# A nanobody against OLC1v1023494C1, mutation by mutation

Our target was OLC1v1023494C1, a protein from Oldenlandia corymbosa var. corymbosa, or possibly one domain of it. The site took in one face of a helix, the loop and strand that followed it, a second loop and the start of the chain.

Here is the target sequence: MRQKVVIKVVSMSDHKTRKKALKTVVSCFGVDSIALQGESKDKIEVIGEGMDAVTITKSLRKNVGHAEIVNLGPVD

And here is the starting nanobody, 116 residues long: QVQLQESGGGLVQAGGSLRLSCAASGNIDSIVNMGWYRQAPGKEREFVAGINPVGTKYADSVKGRFTISRDNAKNTVYLQMNSLKPEDTAVYYCAAASVEDYRAYWGQGTQVTVSS

Predicted starting complex, target first:
Amino acid sequence: MRQKVVIKVVSMSDHKTRKKALKTVVSCFGVDSIALQGESKDKIEVIGEGMDAVTITKSLRKNVGHAEIVNLGPVD
Amino acid sequence: QVQLQESGGGLVQAGGSLRLSCAASGNIDSIVNMGWYRQAPGKEREFVAGINPVGTKYADSVKGRFTISRDNAKNTVYLQMNSLKPEDTAVYYCAAASVEDYRAYWGQGTQVTVSS
């Protein structure tokens, strides 16, 4: 039910890119919260219910740039 | 900050209908999508339906029975629930995602009880 998706996105050190990526993800269905992760904060952790990880990733690729799912599974 | 107020819950016989409403106030320009979730006693909260500028999405268990819609002028989202079943019994929560805070805001919930 409640799921976690972690997506690695290019150029997240750039503030404009980061903001665009976060806006892109939060606009997808089912998103509860978002956090940045990883040593370079280049991974977006998305928590929610009923999310379509493929659609989220495609939206990031369209609006931002290279993006790939690095983790997907239940929360907890 | 966004506030959400649900209404329209209640007790209904199986096969009946209810229409839930969720009115948004506060920083409504920051809202990019809205949706409905439900939580039955002893179960985890689950997604029911969502709406954004591109379209709508439904959980498989409600497809064909529930319809989500939005009135942009009133900043209100509706959930029309038809052909209700006892298993639809739950507290229904409205949620709205904010691009300012990158998180969802939640209403207090409205109880829907479907008797057999």

Every structure, and every verdict on whether binding rose, fell or held, came from computation rather than measurement. Residues were numbered sequentially along each chain, without an antibody numbering scheme.

At the outset, the binder's CDR3 lay against the target helix at Leu22, Lys23 and Val26, while CDR1 met the helix end around Ser27. CDR2 covered target Phe29, and the binder's framework Arg45 formed salt bridges with target Asp32 and Glu49. A script chose the mutations, applying each trial to the best design so far.

## The helix face and the Phe29 loop

Trial 1 made V99I in CDR3, and the design ranked about level with the start. Valine had rested against target Lys23 and Val26. Isoleucine, one carbon larger, kept only Lys23, and binder Tyr102 lost its own contact with that lysine. The extra bulk seemed to buy nothing here, and the starting design stayed.

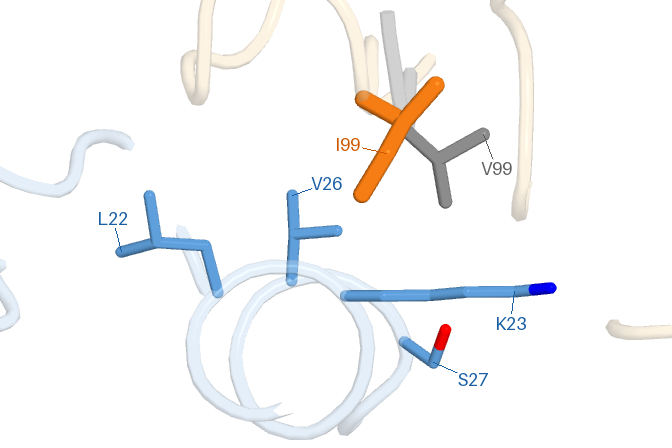
V99I beside target Leu22, Lys23, Val26 and Ser27, with the old side chain gray, the new one orange and target residues blue. Each close-up shows one of several predicted models, with close polar atoms joined by dashes; the text goes by what most predictions agree on, which may be fewer bonds.

Trial 2 introduced N52S in CDR2, and predicted affinity fell. The asparagine had hydrogen-bonded to the backbone of target Ser27 and leaned on Phe29. The shorter serine may have been unable to reach that backbone, though the variant could not be placed reliably enough to tell. The mutation was set aside.

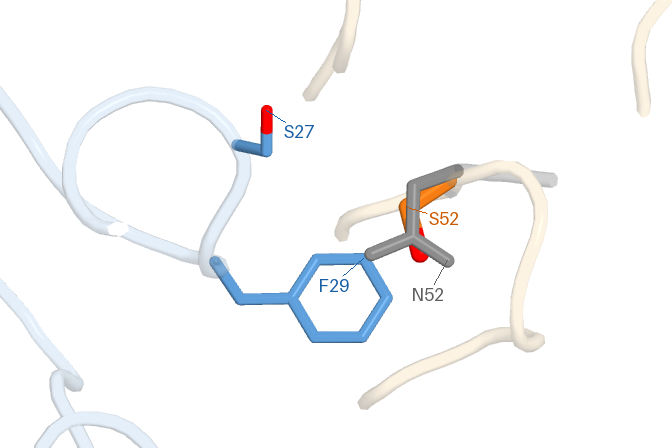
N52S near target Ser27 and Phe29, with the variant laid onto the earlier design's pose.

Trial 3, G55S in CDR2, was predicted to stabilize the complex greatly. Glycine and serine both merely grazed target Phe29, so direct contact explained little. Nearby, binder Asn33 gained packing against Phe29 and gave up a hydrogen bond to the backbone of target Cys28. Glycine is unusually flexible, and replacing it may have steadied the loop. Ser55 was carried forward.

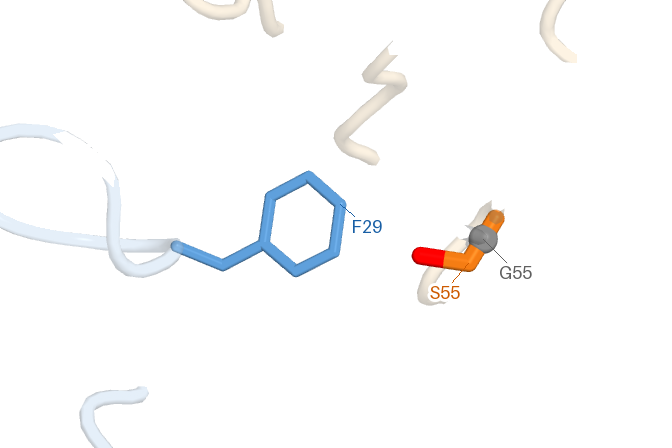
G55S beside target Phe29.

Trial 4 brought V99I back, now alongside Ser55, and it outperformed the best design so far in silico. This time isoleucine held both target Lys23 and Val26, just as valine had. A larger hydrophobic group plausibly fitted more snugly between the target's valine and the carbon stem of its lysine. Ile99 was kept. Notice that the same mutation earned different verdicts in different backgrounds.

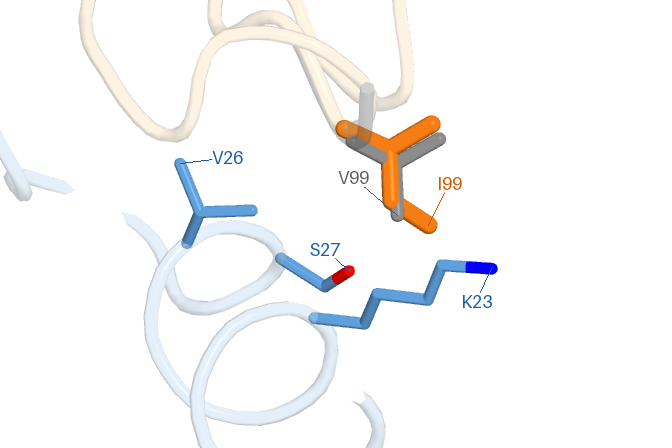
V99I against target Lys23, Val26 and Ser27.

Trial 5 paired N52S with P53A in CDR2, and the design ranked higher. By now binder Asn52 only packed against target Phe29, without its earlier hydrogen bond, so serine perhaps had less to lose, and it preserved that packing. Neither proline nor alanine at 53 touched the target consistently. Binder Arg45 also came close to target Arg2, a pairing of like charges that hardly explained a gain. Both mutations were kept, and neither could be credited alone.

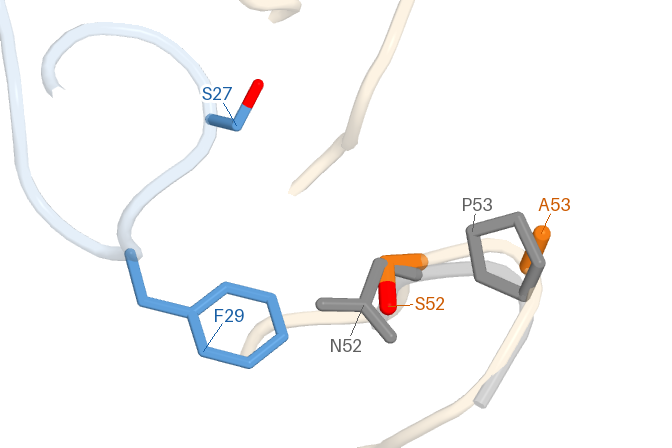
N52S and P53A with target Ser27 and Phe29.

Trial 6 combined S52D and I99V, and predicted affinity fell sharply. Valine still met target Lys23 and Val26, but the aspartate scarcely reached Phe29. Binder Arg45 moved away from target Arg2 and lost its salt bridge to Asp32, while binder Lys57 lost its hydrogen bond to the backbone of target Gly50. A carboxylate is a poor partner for an aromatic face, but this trial also undid an earlier gain, so the blame could not be divided. Both mutations were dropped.

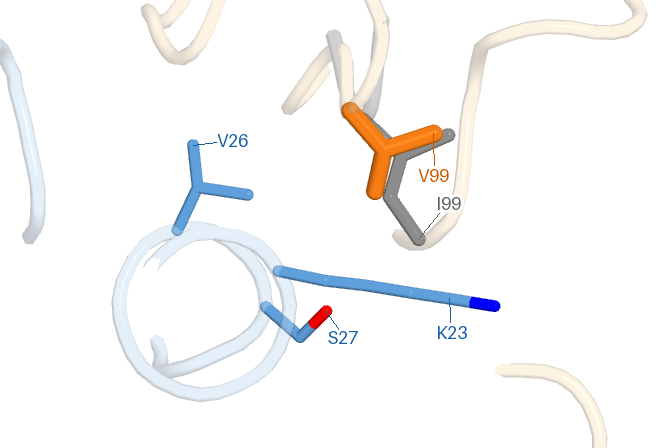
I99V beside target Lys23, Val26 and Ser27.

## Around Val26 and Ser27 of the target

Trial 7 placed S98R in CDR3, a change expected to hurt considerably. Serine had only brushed target Val26, and the arginine variant had no trustworthy pose, so contacts offered no explanation. Perhaps the long, charged side chain disturbed the loop that presented binder Ile99. Serine stayed.

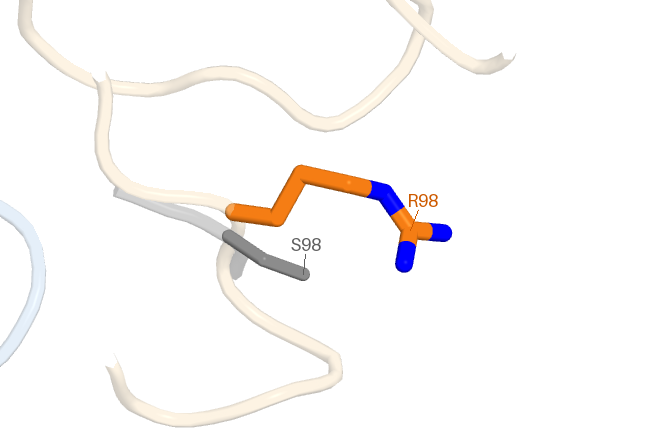
S98R, with no target residue close enough to be drawn.

Trial 8 tested V32Y in CDR1, and it ranked far lower. The compact valine had sat against target Ser27 at the end of the helix. With tyrosine, the binder's placement became uncertain. One reading is that a large ring could not fit there, and valine was retained.

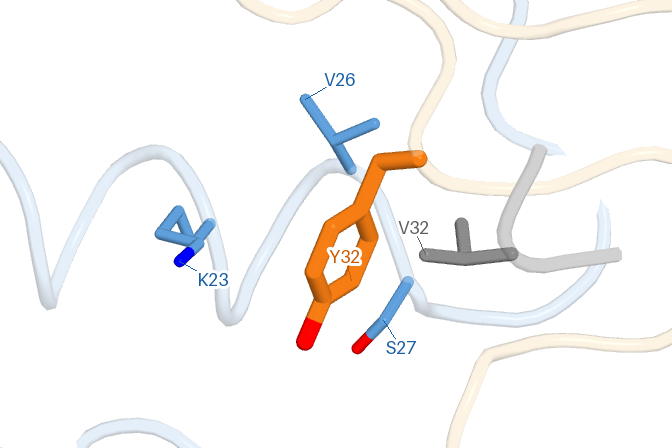
V32Y near target Lys23, Val26 and Ser27.

## The stretch from Phe29 to Asp32 of the target

Trial 9, G50D in the binder's CDR2, was predicted to destabilize the complex severely. This glycine had been at the very edge of contact with target Phe29. The variant gave no dependable structure, but aspartate would have brought both bulk and charge near a hydrophobic ring. It was discarded.

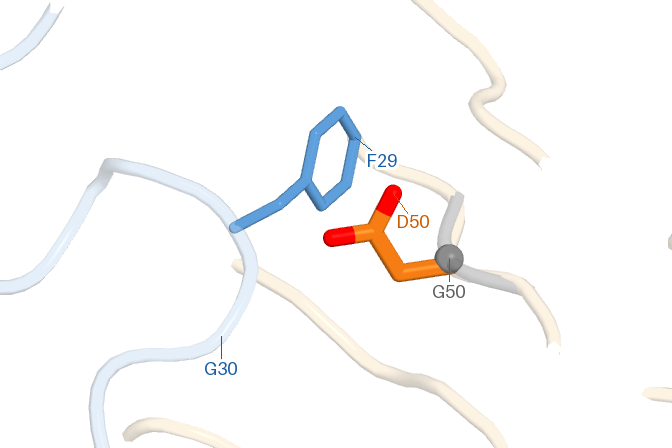
G50D near target Phe29 and Gly30, with the variant laid onto the earlier design's pose.

Trial 10 tried the opposite charge, G50K, and it too underperformed badly in silico. Again, glycine's faint contact with target Phe29 gave way to an unresolved complex. Since both charges fared poorly, the likelier problem was lack of room, or the cost of burying any charge there. The binder kept Gly50.

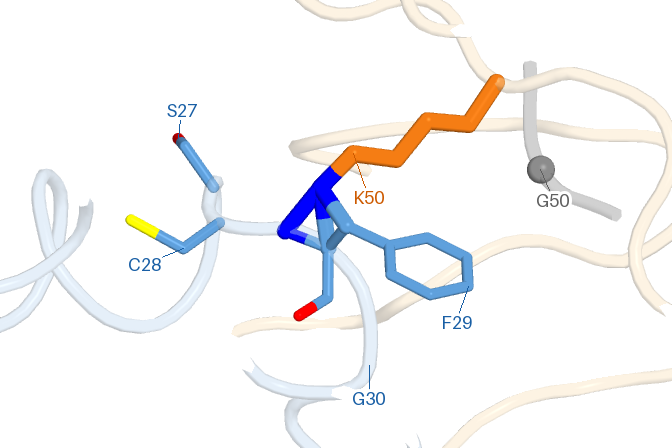
G50K with target Ser27, Cys28, Phe29 and Gly30.

Trial 11 made S55R in CDR2, and predicted affinity was essentially unchanged. Arginine lay against target Phe29, which serine had hardly reached. The cost of ordering a long, flexible side chain may have offset the added contact. Ser55 remained.

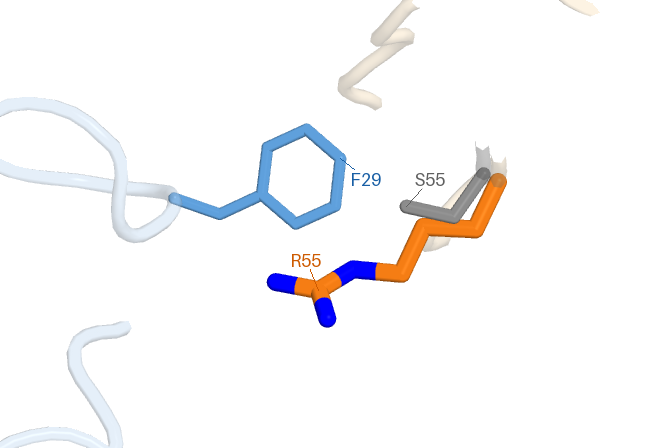
S55R beside target Phe29.

Trial 12 introduced R103H in CDR3, and the design ranked far below the best so far. Arginine had made only glancing contact with target Val26 and Asp32, too little to account for the loss, and the histidine variant could not be positioned with confidence. Sitting between binder Tyr102 and Ala104, both contact residues, arginine may have supported the loop's shape. It stayed.

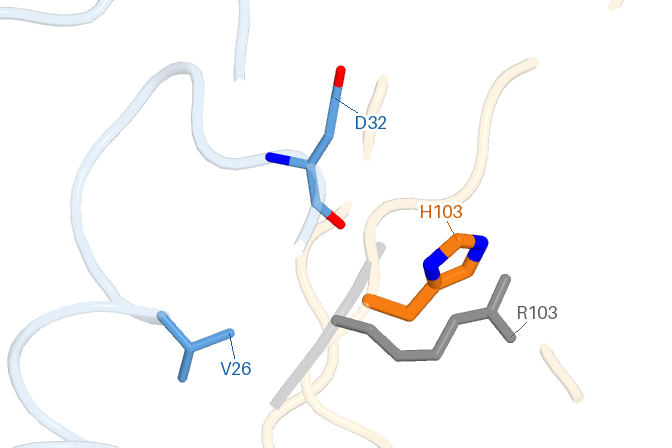
R103H near target Val26 and Asp32.

Trial 13, S55T, was expected neither to help nor to hurt. Threonine's extra methyl came with firmer contact on target Phe29, yet the design did not displace the best so far. With serine, arginine and threonine all about equal, the earlier gain at this position probably owed more to leaving glycine behind than to touching the ring.

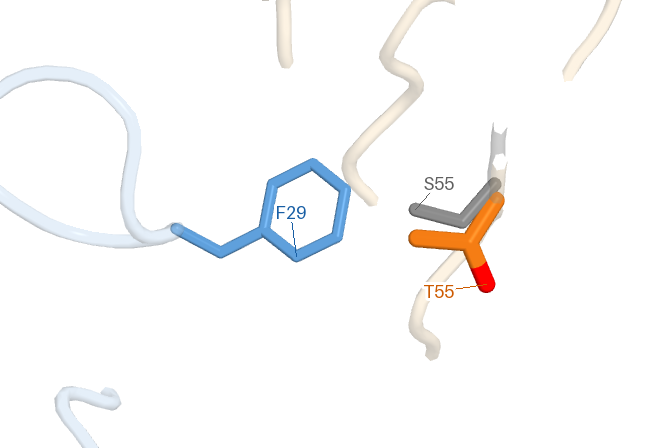
S55T next to target Phe29.

Trial 14 made K57R in CDR2, and predicted affinity dropped steeply. Arginine preserved the positive charge and the packing against target Phe29, but lost lysine's hydrogen bond to the backbone of target Gly50. The salt bridge from binder Arg45 to target Asp32 also disappeared. The broad guanidinium group apparently could not stand in for a compact amine, and lysine was retained.

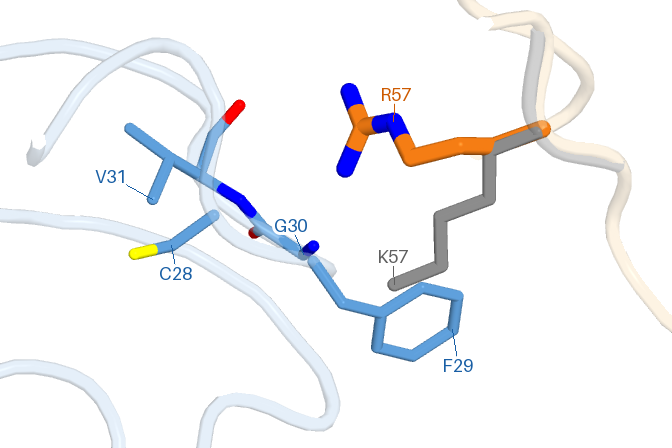
K57R with target Cys28, Phe29, Gly30 and Val31, with the old binder laid onto the new pose.

Trial 15 put I51P into CDR2 and was predicted to destabilize the complex heavily. Isoleucine had only skimmed target Phe29, and no reliable pose emerged for the variant. Proline restricts the backbone and lacks an amide hydrogen, so it may have distorted the strand leading into the loop. It was rejected.

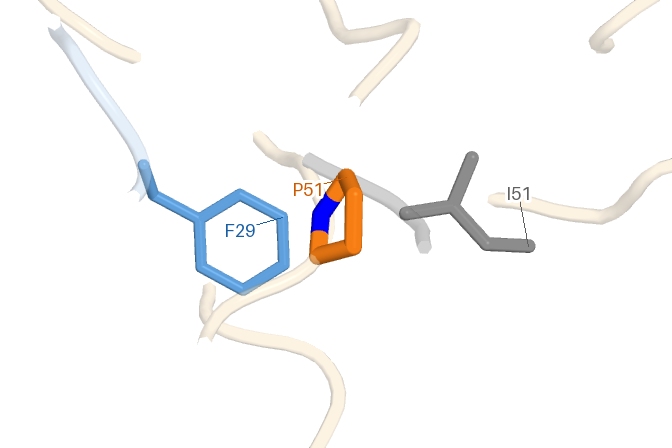
I51P near target Phe29, with the variant laid onto the earlier design's pose.

## CDR3 and CDR1 along the helix

Trial 16 tested I99M in CDR3, which underperformed by a wide margin in silico. Isoleucine had spanned target Lys23 and Val26, whereas methionine held only Lys23. Binder Tyr102 picked up Val26, but binder Trp106 lost its packing against target Asp32. Set beside the valine and isoleucine results, this suggested that a branched, compact side chain suited the spot better than a long, flexible one. Ile99 stayed.

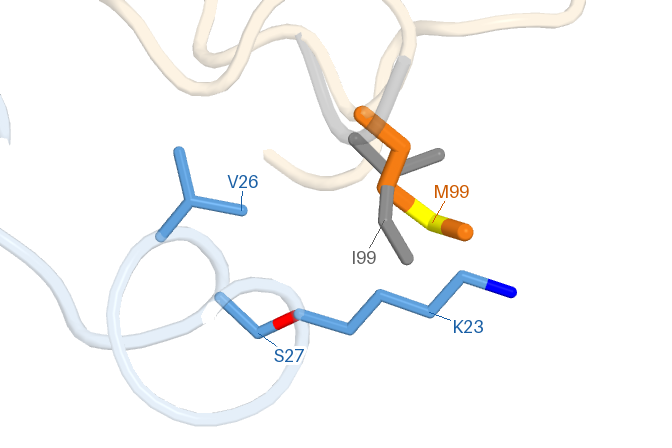
I99M against target Lys23, Val26 and Ser27.

Trial 17, S98N in CDR3, ranked much lower. As with arginine, the complex was left uncertain, and serine's marginal contact with target Val26 did not explain why. Even a modest, neutral replacement was costly, which hinted that the loop depended on serine's small size or its hydroxyl. Serine was kept.

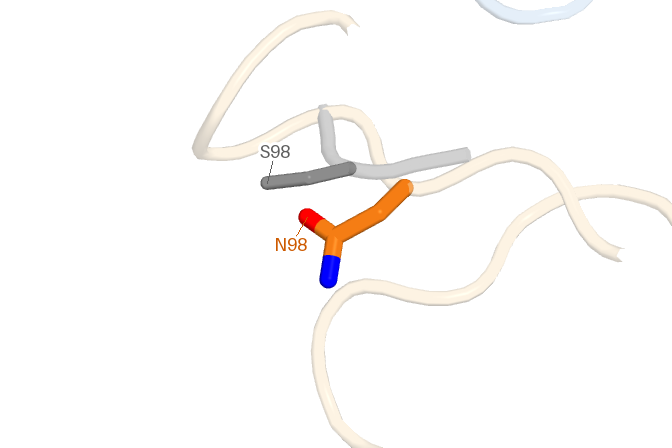
S98N, with no target residue near enough to be shown.

Trial 18 made V32H in CDR1, and it was expected to hurt a great deal. Valine had packed against target Ser27, while histidine yielded no convincing arrangement. Two different rings had now fared alike, consistent with a tight space suited to a small aliphatic group. Valine remained.

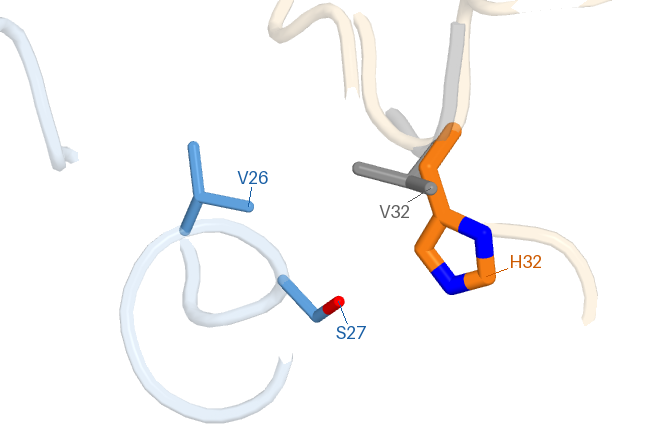
V32H near target Val26 and Ser27, with the variant laid onto the earlier design's pose.

Trial 19 introduced Y102S in CDR3, and predicted affinity fell a long way. Tyrosine's ring had covered target Leu22 and Lys23. The variant's pose was too doubtful to read, but serine presumably could not replace that broad surface against the helix. Tyrosine was retained.

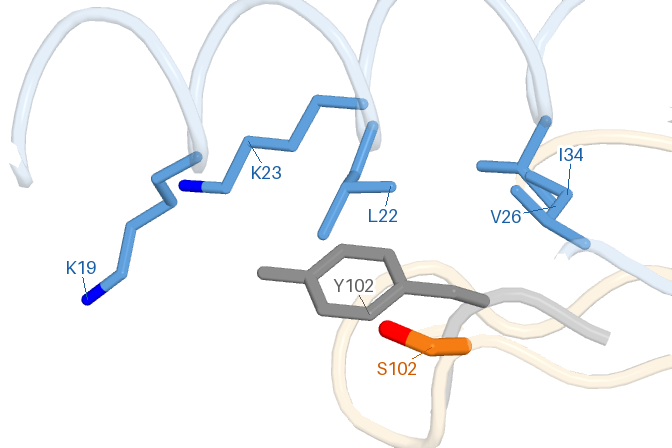
Y102S with target Lys19, Leu22, Lys23, Val26 and Ile34, with the variant laid onto the earlier design's pose.

## The interface as a whole

The overall best was the design from trial 5, carrying N52S, P53A, G55S and V99I. It ranked far higher than the start, and its interface was predicted with confidence.

Here is its sequence: QVQLQESGGGLVQAGGSLRLSCAASGNIDSIVNMGWYRQAPGKEREFVAGISAVSTKYADSVKGRFTISRDNAKNTVYLQMNSLKPEDTAVYYCAAASIEDYRAYWGQGTQVTVSS

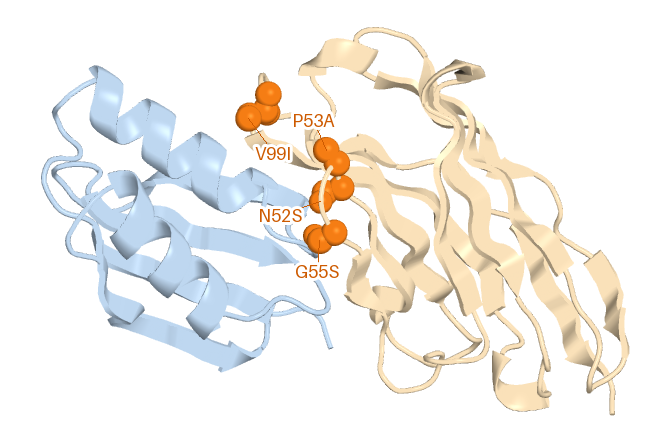
The whole final complex, with the target pale blue, the binder pale orange and the side chains that differ from the start as orange spheres.

So what did this target want from a binder? Along its helix, the predictions favored well-fitted hydrophobic side chains: a ring at binder 102 over target Leu22 and Lys23, branched isoleucine at 99 over Lys23 and Val26, and small valine at 32 against Ser27.

Target Phe29 was surrounded by binder Asn33, Phe47, Ser52 and Lys57. Here the predictions favored glycine at binder 50, serine at 52 together with alanine at 53, and serine, threonine or arginine in place of glycine at 55. At 57 they favored lysine, which reached the backbone of target Gly50.

The target's acidic patch was met by binder Arg45, bridging Asp32 and Glu49, with binder Ala104 and Trp106 hydrogen-bonding to the former and Tyr37 resting on the latter. These positions were never mutated, so their value was inferred from the model alone.

The predictions argued against rings at binder 32, charges at 50, proline at 51, arginine at 57, larger residues at 98, methionine at 99, serine at 102 and histidine at 103. Several of those positions hardly touched the target, so the favored designs preserved both the contact residues and the neighbors that appeared to hold them in place.